User: A glutamate sits amid a run of acidic residues on my target, a LytR/CpsA/Psr regulator C-terminal domain-containing protein from Aeromicrobium, possibly just one domain of it.

Target: MAEEATCEIKKVARGEVLSSNLVMVHVYNSSKRAGIANRVKINLERRGFLGGVAKNNPGRVKVKNVTVLAPDPDDPRVKLVAQQFKGKVAKAAPDFETEDGISVLIGPDYKGLKKAKTKVKASRDVSVCVPAITLP

Starting nanobody: QVQLVESGGGLVQPGGSLRLSCAASGSTGDIFYMGWYRQAPGEQRESVASMYDDGRKAYADSVKGRFTISRDNAKNTVALQMNSLKPEDTAVYYCHARVVRRGKLKKYWGQGTQVTVSS

A model of the two together, with the target as the first chain:
Amino acid sequence: MAEEATCEIKKVARGEVLSSNLVMVHVYNSSKRAGIANRVKINLERRGFLGGVAKNNPGRVKVKNVTVLAPDPDDPRVKLVAQQFKGKVAKAAPDFETEDGISVLIGPDYKGLKKAKTKVKASRDVSVCVPAITLP
Amino acid sequence: QVQLVESGGGLVQPGGSLRLSCAASGSTGDIFYMGWYRQAPGEQRESVASMYDDGRKAYADSVKGRFTISRDNAKNTVALQMNSLKPEDTAVYYCHARVVRRGKLKKYWGQGTQVTVSS
Repeated sequence: MAEEATCEIKKVARGEVLSSNLVMVHVYNSSKRAGIANRVKINLERRGFLGGVAKNNPGRVKVKNVTVLAPDPDDPRVKLVAQQFKGKVAKAAPDFETEDGISVLIGPDYKGLKKAKTKVKASRDVSVCVPAITLP
Repeated sequence: QVQLVESGGGLVQPGGSLRLSCAASGSTGDIFYMGWYRQAPGEQRESVASMYDDGRKAYADSVKGRFTISRDNAKNTVALQMNSLKPEDTAVYYCHARVVRRGKLKKYWGQGTQVTVSS
């Protein structure tokens, strides 16, 4: 299938504010706790993030607490997502096809979310694909 | 609507080089992303190198310093220069594009080109 999600390209220039509402997050469970991916996604949505998929991790990247999967670890969105979590947050390249946005693996040692800002200053130009606003 | 055609695969000795090329044709619209994935037998398809419309480049940890992605915007072509090849780079390499048209994201895959690194 070649056609899937709605997408509007938003450009954030270096030095401009990148807010959680421009960041799609996908959450993958790498623990034995049923439902944790969906719970984490919901909690991130409460912080303004756009919720994507919540599934079991199909890949082999190892996870203790939290690992952020991104093809480019210097993507400003990676910092914004990583800072939401308590404890050590690892970064890794994905070993499976990820959707646009930032993917997060939740491991067996998951320590939860911490108090954190939902905005960062973009460290460089970034283009993001976010869902179009559709009126019923 | 979009066709992706890979070329440049083949058999090469360890330490050798190959250059893969991917040309996009058809109703290309706004190409948001072009890049390369690979899949070895028994593995999931993994990202190798990525090029976004904002100039971002990204590489898998296993290929950093050895592979270079580049784009020829005039021809909607992306290339992957693969140097210092290792047997573990053996895989089918797929061109992948994500195209935005009329507010919709569409994903396209090429048919793949085999890269084999062996003595």

How does the nanobody meet that residue?

Advisor: Numbering sequentially along each chain, it is target Glu97, met by the nanobody's Tyr37, Arg98, Lys107 and Trp109. Every structure here is computed, and so is every judgment of binding; nothing is measured. Each variant makes replacements in the best nanobody so far, called the reference.

User: What happens with Leu105Arg in CDR3?

Advisor: Leu105 packs against target Cys129 and forms backbone hydrogen bonds with Glu4 and Ala5. Predicted binding is reduced, and no reliable pose emerges. A charged side chain probably suits this spot poorly, despite the acids nearby.

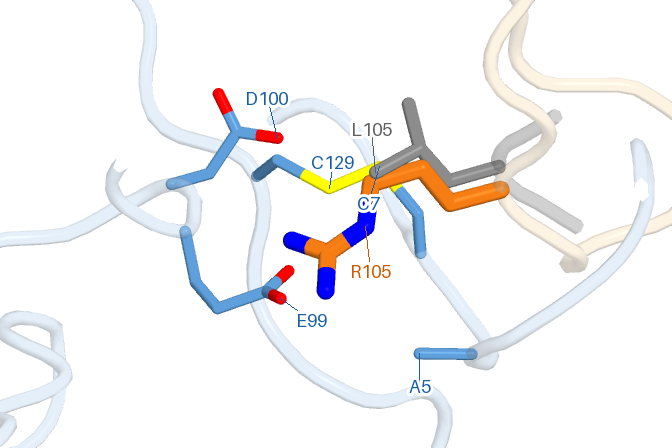
Leu105Arg laid onto the earlier pose near target Ala5, Cys7 and Cys129, with the old side chain gray, the new orange and target residues blue. In every panel, a dashed line is a polar contact in that particular model; the text follows the consensus of the predictions, so the two can differ.

User: And Asp54Leu with Arg56Val in CDR2?

Advisor: Both original residues hydrogen-bond to the target's Ser127 backbone, and Arg56 pairs with its Asp75 while lying near the like-charged Arg77 and Arg124. This is a predicted loss, with placement uncertain. Neither hydrocarbon side chain can supply those polar bonds, which may explain it.

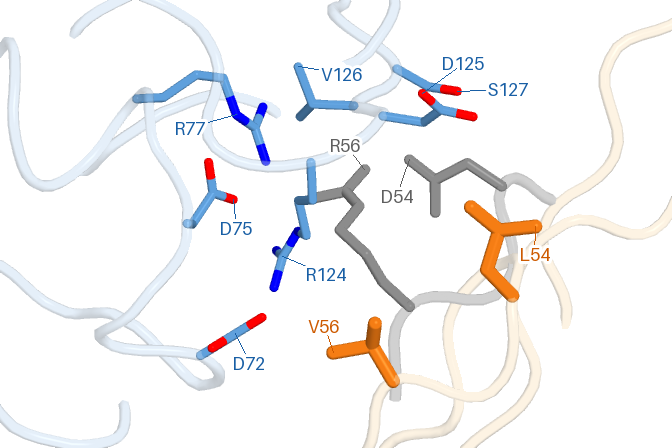
Asp54Leu and Arg56Val near target Asp75, Arg124 and Ser127.

User: What about Val99Ile and Lys106Tyr in CDR3?

Advisor: Val99 has no steady contact, and Lys106 only grazes target Glu3. Predicted binding improves, making this the reference. Tyr106 lies against target Glu3, Glu4 and Ala5, while Ile99 stays uninvolved, so the ring is the likelier contributor, though neither is tested alone. The pose also shifts: nanobody Ser47 bonds to the target's Asp95 backbone, and nanobody Phe32 loses packing on target Ser127 through Cys129.

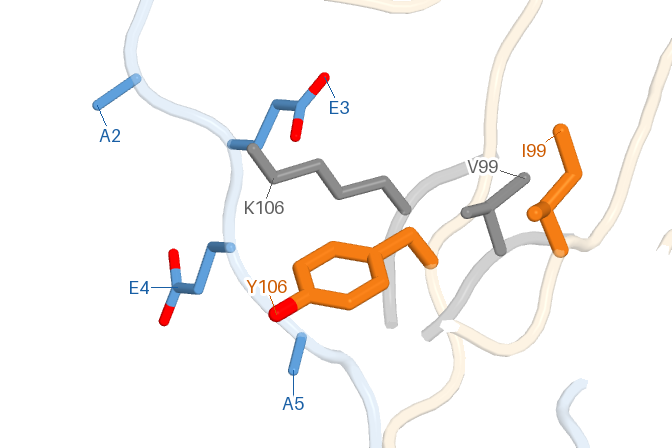
Val99Ile and Lys106Tyr with target Glu3, Glu4 and Ala5.

User: How do Arg98His and Leu105Met fare?

Advisor: Arg98, in CDR3, forms salt bridges with target Glu97 and Asp100. Leu105 now packs on target Cys7, Ile9 and Asp100, with backbone bonds to Thr6 and Cys7. The predicted loss is large, leaving no dependable pose. Shorter, mostly neutral histidine probably cannot bridge both acids, but methionine may share the blame.

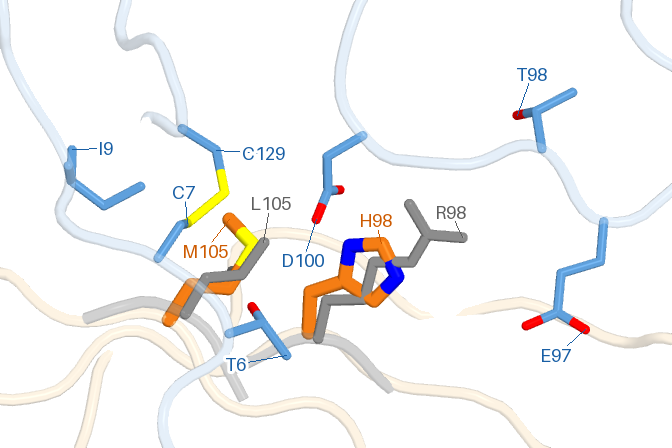
Arg98His and Leu105Met near target Cys7, Ile9, Glu97 and Asp100.

User: Take Gly103Ser, Lys107Met and Tyr108Asn, all in CDR3.

Advisor: Gly103 bonds backbone to backbone with target Ile9, Lys107 pairs with target Glu97, Glu99 and Asp100, and Tyr108 hydrogen-bonds to target Glu3. Predicted binding falls sharply, and the complex is not confidently modelled. Removing a positive charge from that acidic cluster is one plausible cause.

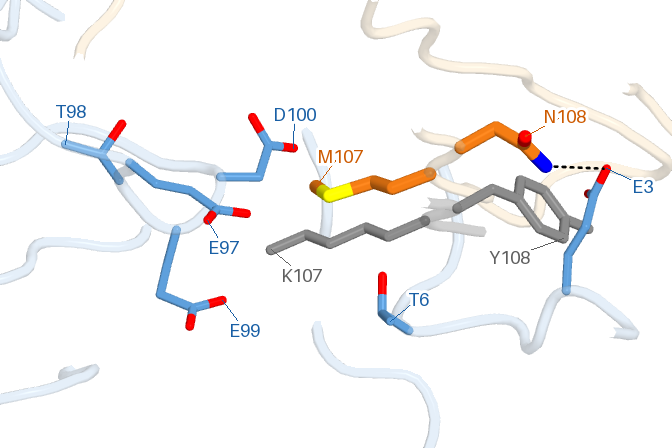
Lys107Met and Tyr108Asn near target Glu3, Glu97, Glu99 and Asp100.

User: What of Phe32Gly, Arg56Ile and Val100Asn, one in each CDR?

Advisor: Phe32 brushes target Ser127, Arg56 now pairs with target Asp72, and Val100 rests on target Ile9. A large predicted loss follows, without a trustworthy pose. Giving up a salt bridge and hydrophobic surface together may be responsible.

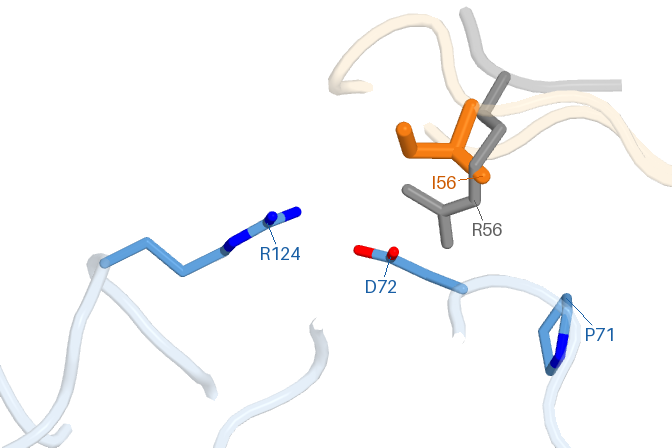
Arg56Ile near target Pro71, Asp72 and Arg124.

User: And Leu105Val alone?

Advisor: The leucine sits against target Cys7, Ile9 and Asp100. Predicted binding is greatly reduced, and the pose becomes uncertain. Hydrophobicity alone seems insufficient: valine is shorter and branches nearer the backbone, so it probably fits differently.

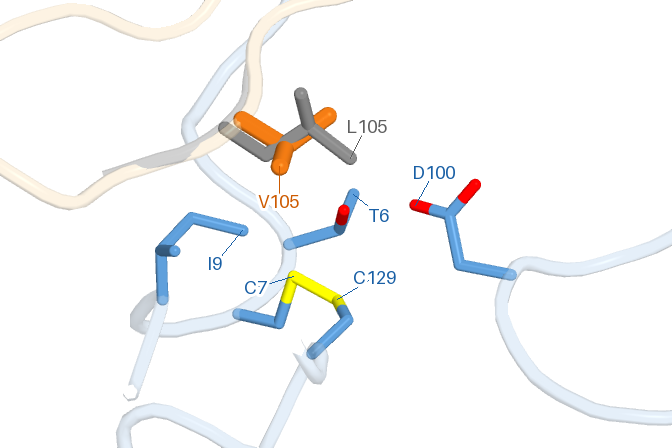
Leu105Val near target Cys7, Ile9 and Asp100.

User: What does Lys104Leu do in CDR3?

Advisor: Lys104 packs on target Ala5 and Glu8 without forming a salt bridge. The variant brings a predicted gain and becomes the reference. Leucine keeps both contacts, and nanobody Phe32 returns to target Ser127. This position apparently rewards packing more than charge.

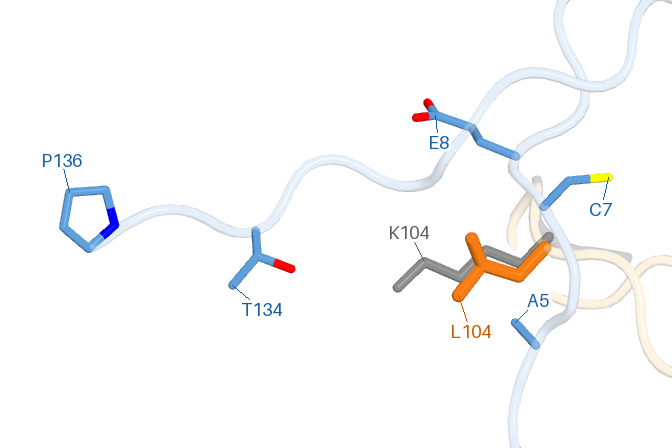
Lys104Leu with target Ala5, Cys7 and Glu8.

User: How about Gly103Tyr?

Advisor: Gly103 holds the backbone hydrogen bond to target Ile9. Predicted binding is reduced. That bond survives, and nanobody Glu43 even gains a salt bridge to target Arg60, so the contacts don't explain it. The loop may prefer glycine's backbone freedom.

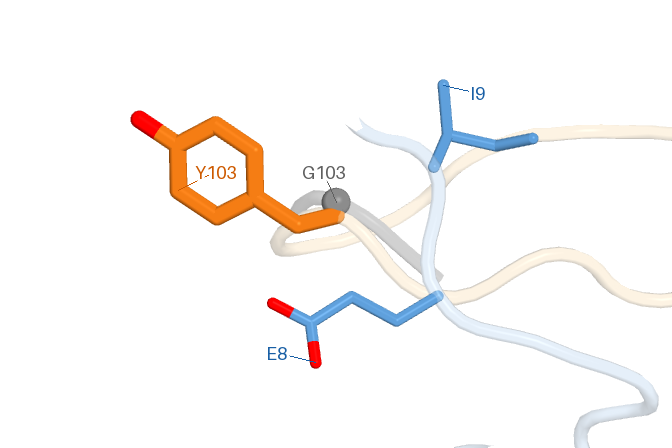
Gly103Tyr beside target Glu8 and Ile9.

User: And Tyr52Leu in CDR2 with Arg98Lys?

Advisor: Tyr52 rests on target Pro71, while Arg98 bridges target Glu97 and Asp100 and bonds to the Thr98 backbone. Together they give a large predicted loss. Leu52 leaves the proline, Lys98 keeps only Asp100, and nanobody Lys107 trades Glu97 for Asp100. Lysine probably cannot match arginine's several hydrogen-bond donors, though either replacement could contribute.

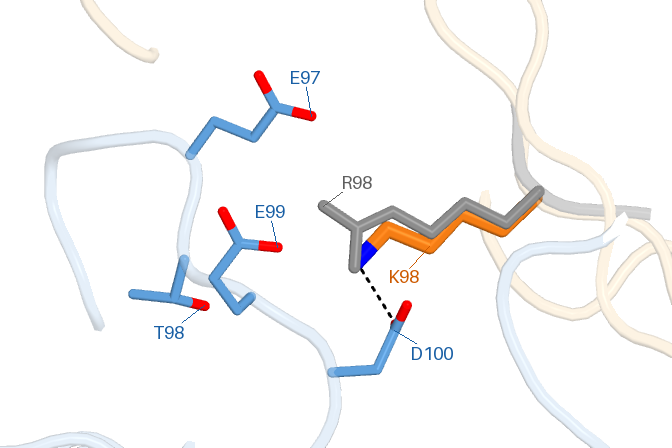
Arg98Lys with target Glu97, Thr98 and Asp100.

User: What about Gly103Thr with Tyr108Lys?

Advisor: Gly103 bonds to target Ile9; Tyr108 packs on and hydrogen-bonds to target Glu3. The result is a predicted loss. Thr103 keeps the backbone bond and Lys108 forms a salt bridge with Glu3, but nanobody Phe32 slips off Ile9. Losing glycine may again be costly.

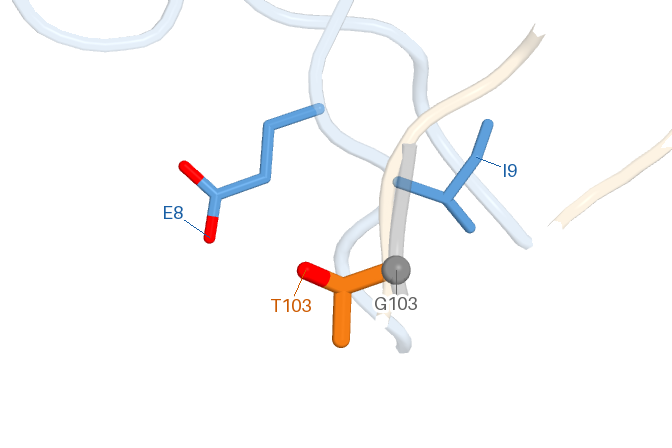
Gly103Thr beside target Glu8 and Ile9.

User: Consider Tyr52Val, Asp53Glu and Asp54Thr in CDR2.

Advisor: Tyr52 touches target Pro71, Asp53 has no steady partner, and Asp54 now lies near the like-charged target Asp72. Predicted binding is improved, and this becomes the reference. Val52 keeps the proline contact, the longer Glu53 hydrogen-bonds to target Ser127, and neutral Thr54 presumably relieves the repulsion. Nanobody Arg56 adds a bridge to target Asp74, although Arg98 loses its bridge to Glu97. No single replacement can be credited.

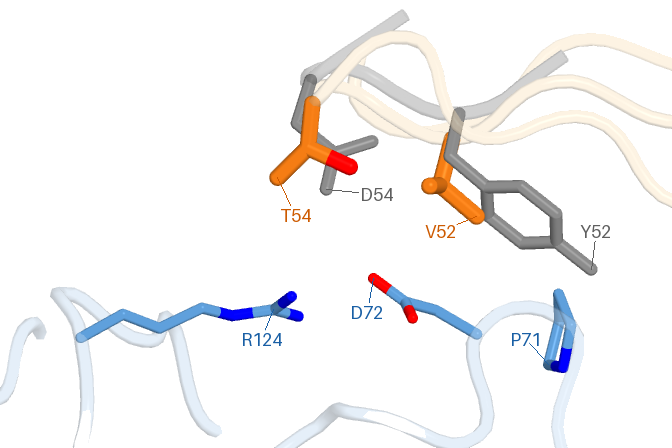
Tyr52Val and Asp54Thr with target Pro71, Asp72 and Arg124.

User: Does Arg101Thr in CDR3 matter?

Advisor: Arg101 forms a salt bridge with target Glu3. Predicted binding is essentially unchanged, so the reference stays. Threonine makes no lasting contact, suggesting that the bridge contributes little, perhaps because the target's chain end is mobile.

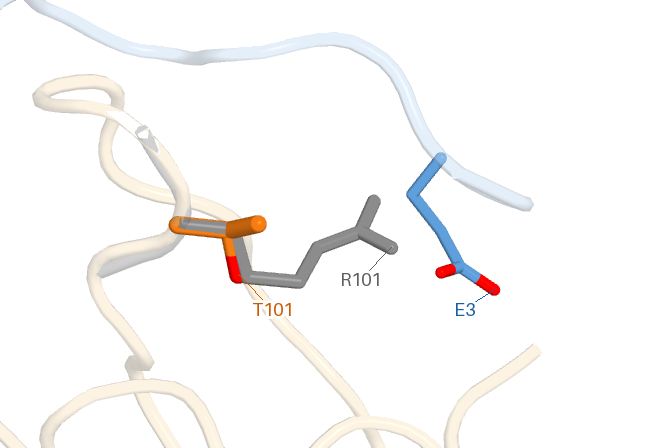
Arg101Thr with target Glu3.

User: And Arg56Asn, Tyr106Lys and Lys107Val?

Advisor: Arg56 pairs with target Asp72 and Asp74, Tyr106 covers target Glu3 through Ala5, and Lys107 pairs with target Glu97 and Glu99. Predicted binding drops steeply, with no convincing pose. Disturbing three separate patches at once is the likely reason.

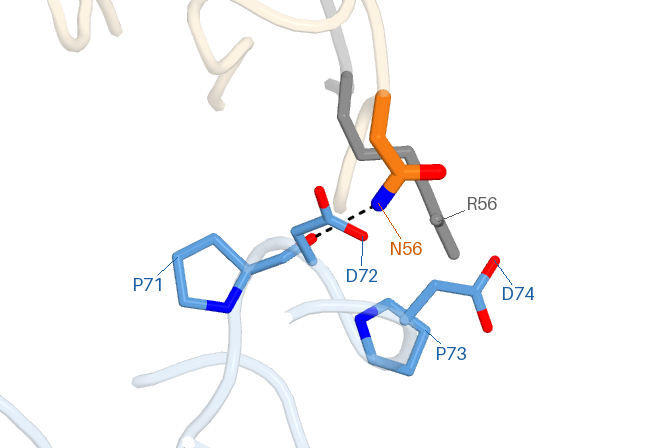
Arg56Asn near target Asp72, Pro73 and Asp74.

User: What about Phe32Asn with Arg98Lys?

Advisor: Phe32 packs on target Ile9 and Ser127; Arg98 engages target Asp100 and the Thr98 backbone. Here the prediction is a loss. Asn32 makes no steady contact, Lys98 retains only the Asp100 bridge, and nanobody Lys107 loses target Glu99. Both the ring and the arginine may matter.

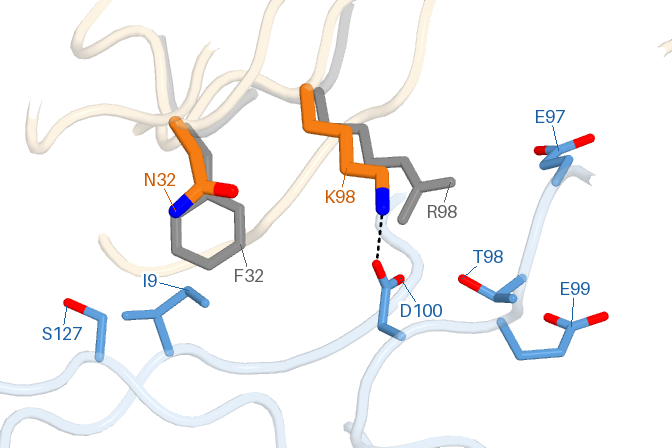
Phe32Asn and Arg98Lys with target Ile9, Thr98, Asp100 and Ser127.

User: How does Leu105Tyr fare?

Advisor: Leu105 still nestles against target Cys7, Ile9 and Asp100. The predicted loss is large, and no pose is credible. Taken with arginine and valine, this suggests a space closely matched to leucine's shape.

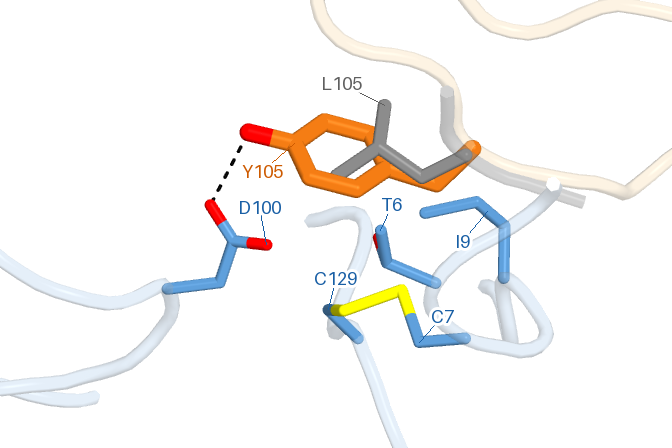
Leu105Tyr near target Cys7, Ile9 and Asp100.

User: And Phe32Tyr with Tyr33Phe in CDR1?

Advisor: Phe32 lies on target Ile9 and Ser127, and Tyr33 just reaches target Pro71. A predicted gain makes this the reference. Tyr32 keeps the packing and adds a hydrogen bond to the Ser127 backbone, Phe33 settles on Pro71, and nanobody Arg98 regains target Glu97. The hydroxyl seems better placed at 32, though the replacements are not separated.

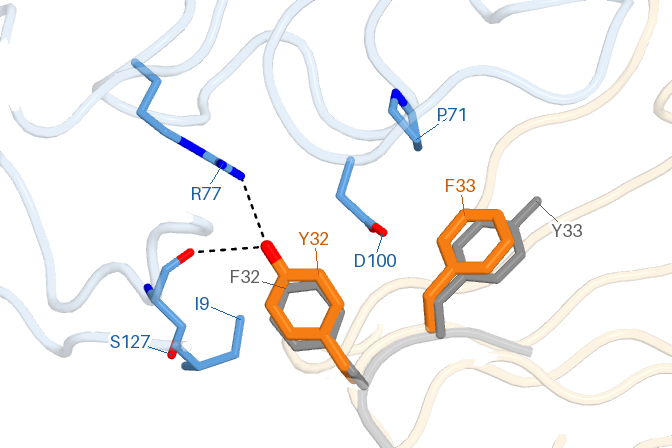
Phe32Tyr and Tyr33Phe with target Ile9, Pro71 and Ser127.

User: What of Lys57Thr in CDR2 with Arg101Thr?

Advisor: Lys57 skims target Pro71, and Arg101 pairs with target Glu3. Predicted binding holds about level, and the reference stands. Thr57 remains marginal, while Glu3 loses both the salt bridge and its hydrogen bond from nanobody Tyr108. Those bonds appear dispensable.

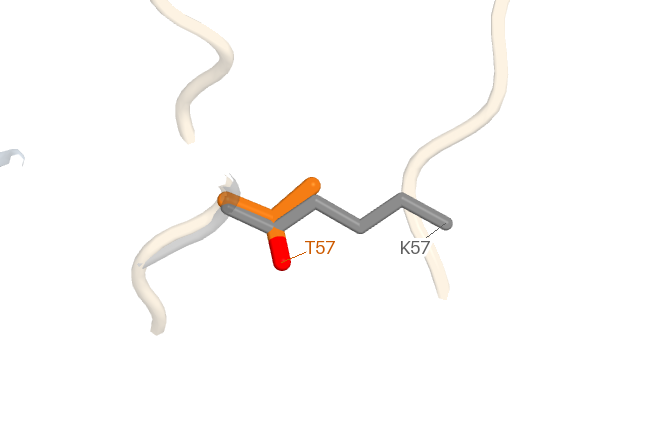
Lys57Thr, with no target residue close enough to be drawn.

User: Which design is best overall?

Advisor: The one carrying Phe32Tyr, Tyr33Phe, Tyr52Val, Asp53Glu, Asp54Thr, Val99Ile, Lys104Leu and Lys106Tyr. Its interface is confidently modelled, with a large predicted gain over the start.

Final nanobody: QVQLVESGGGLVQPGGSLRLSCAASGSTGDIYFMGWYRQAPGEQRESVASMVETGRKAYADSVKGRFTISRDNAKNTVALQMNSLKPEDTAVYYCHARIVRRGLLYKYWGQGTQVTVSS

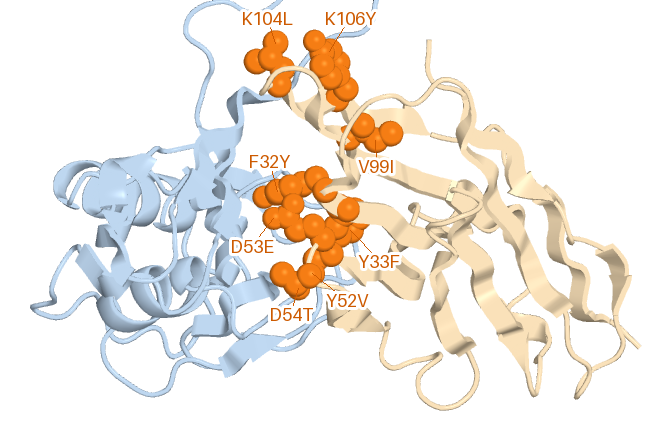
The whole final complex, target pale blue and nanobody pale orange, with side chains that differ from the start as orange spheres.

User: So what does this target want from a binder?

Advisor: The predictions favor a CDR3 whose backbone pairs with target Thr6, Cys7 and Ile9, with glycine at 103 and leucines at 104 and 105. Those choices have the clearest support, from single replacements.

Combined replacements suggest the rest. Nanobody Arg98 and Lys107 should face the target's Glu97, Glu99 and Asp100, and Arg56 its Asp72 and Asp74. Aromatic rings suit nanobody 32, 33 and 106, against target Ile9, Pro71 and the Glu3 to Ala5 stretch, respectively. Nanobody Tyr32 and Glu53 supply hydrogen bonds to target Ser127.

The predictions discourage reshaping Leu105, adding a side chain at 103, substituting even lysine for Arg98, or leaving an acid at 54 beside target Asp72. Positive charge appears useful at the target's two acidic loops, but adds little at its Glu3.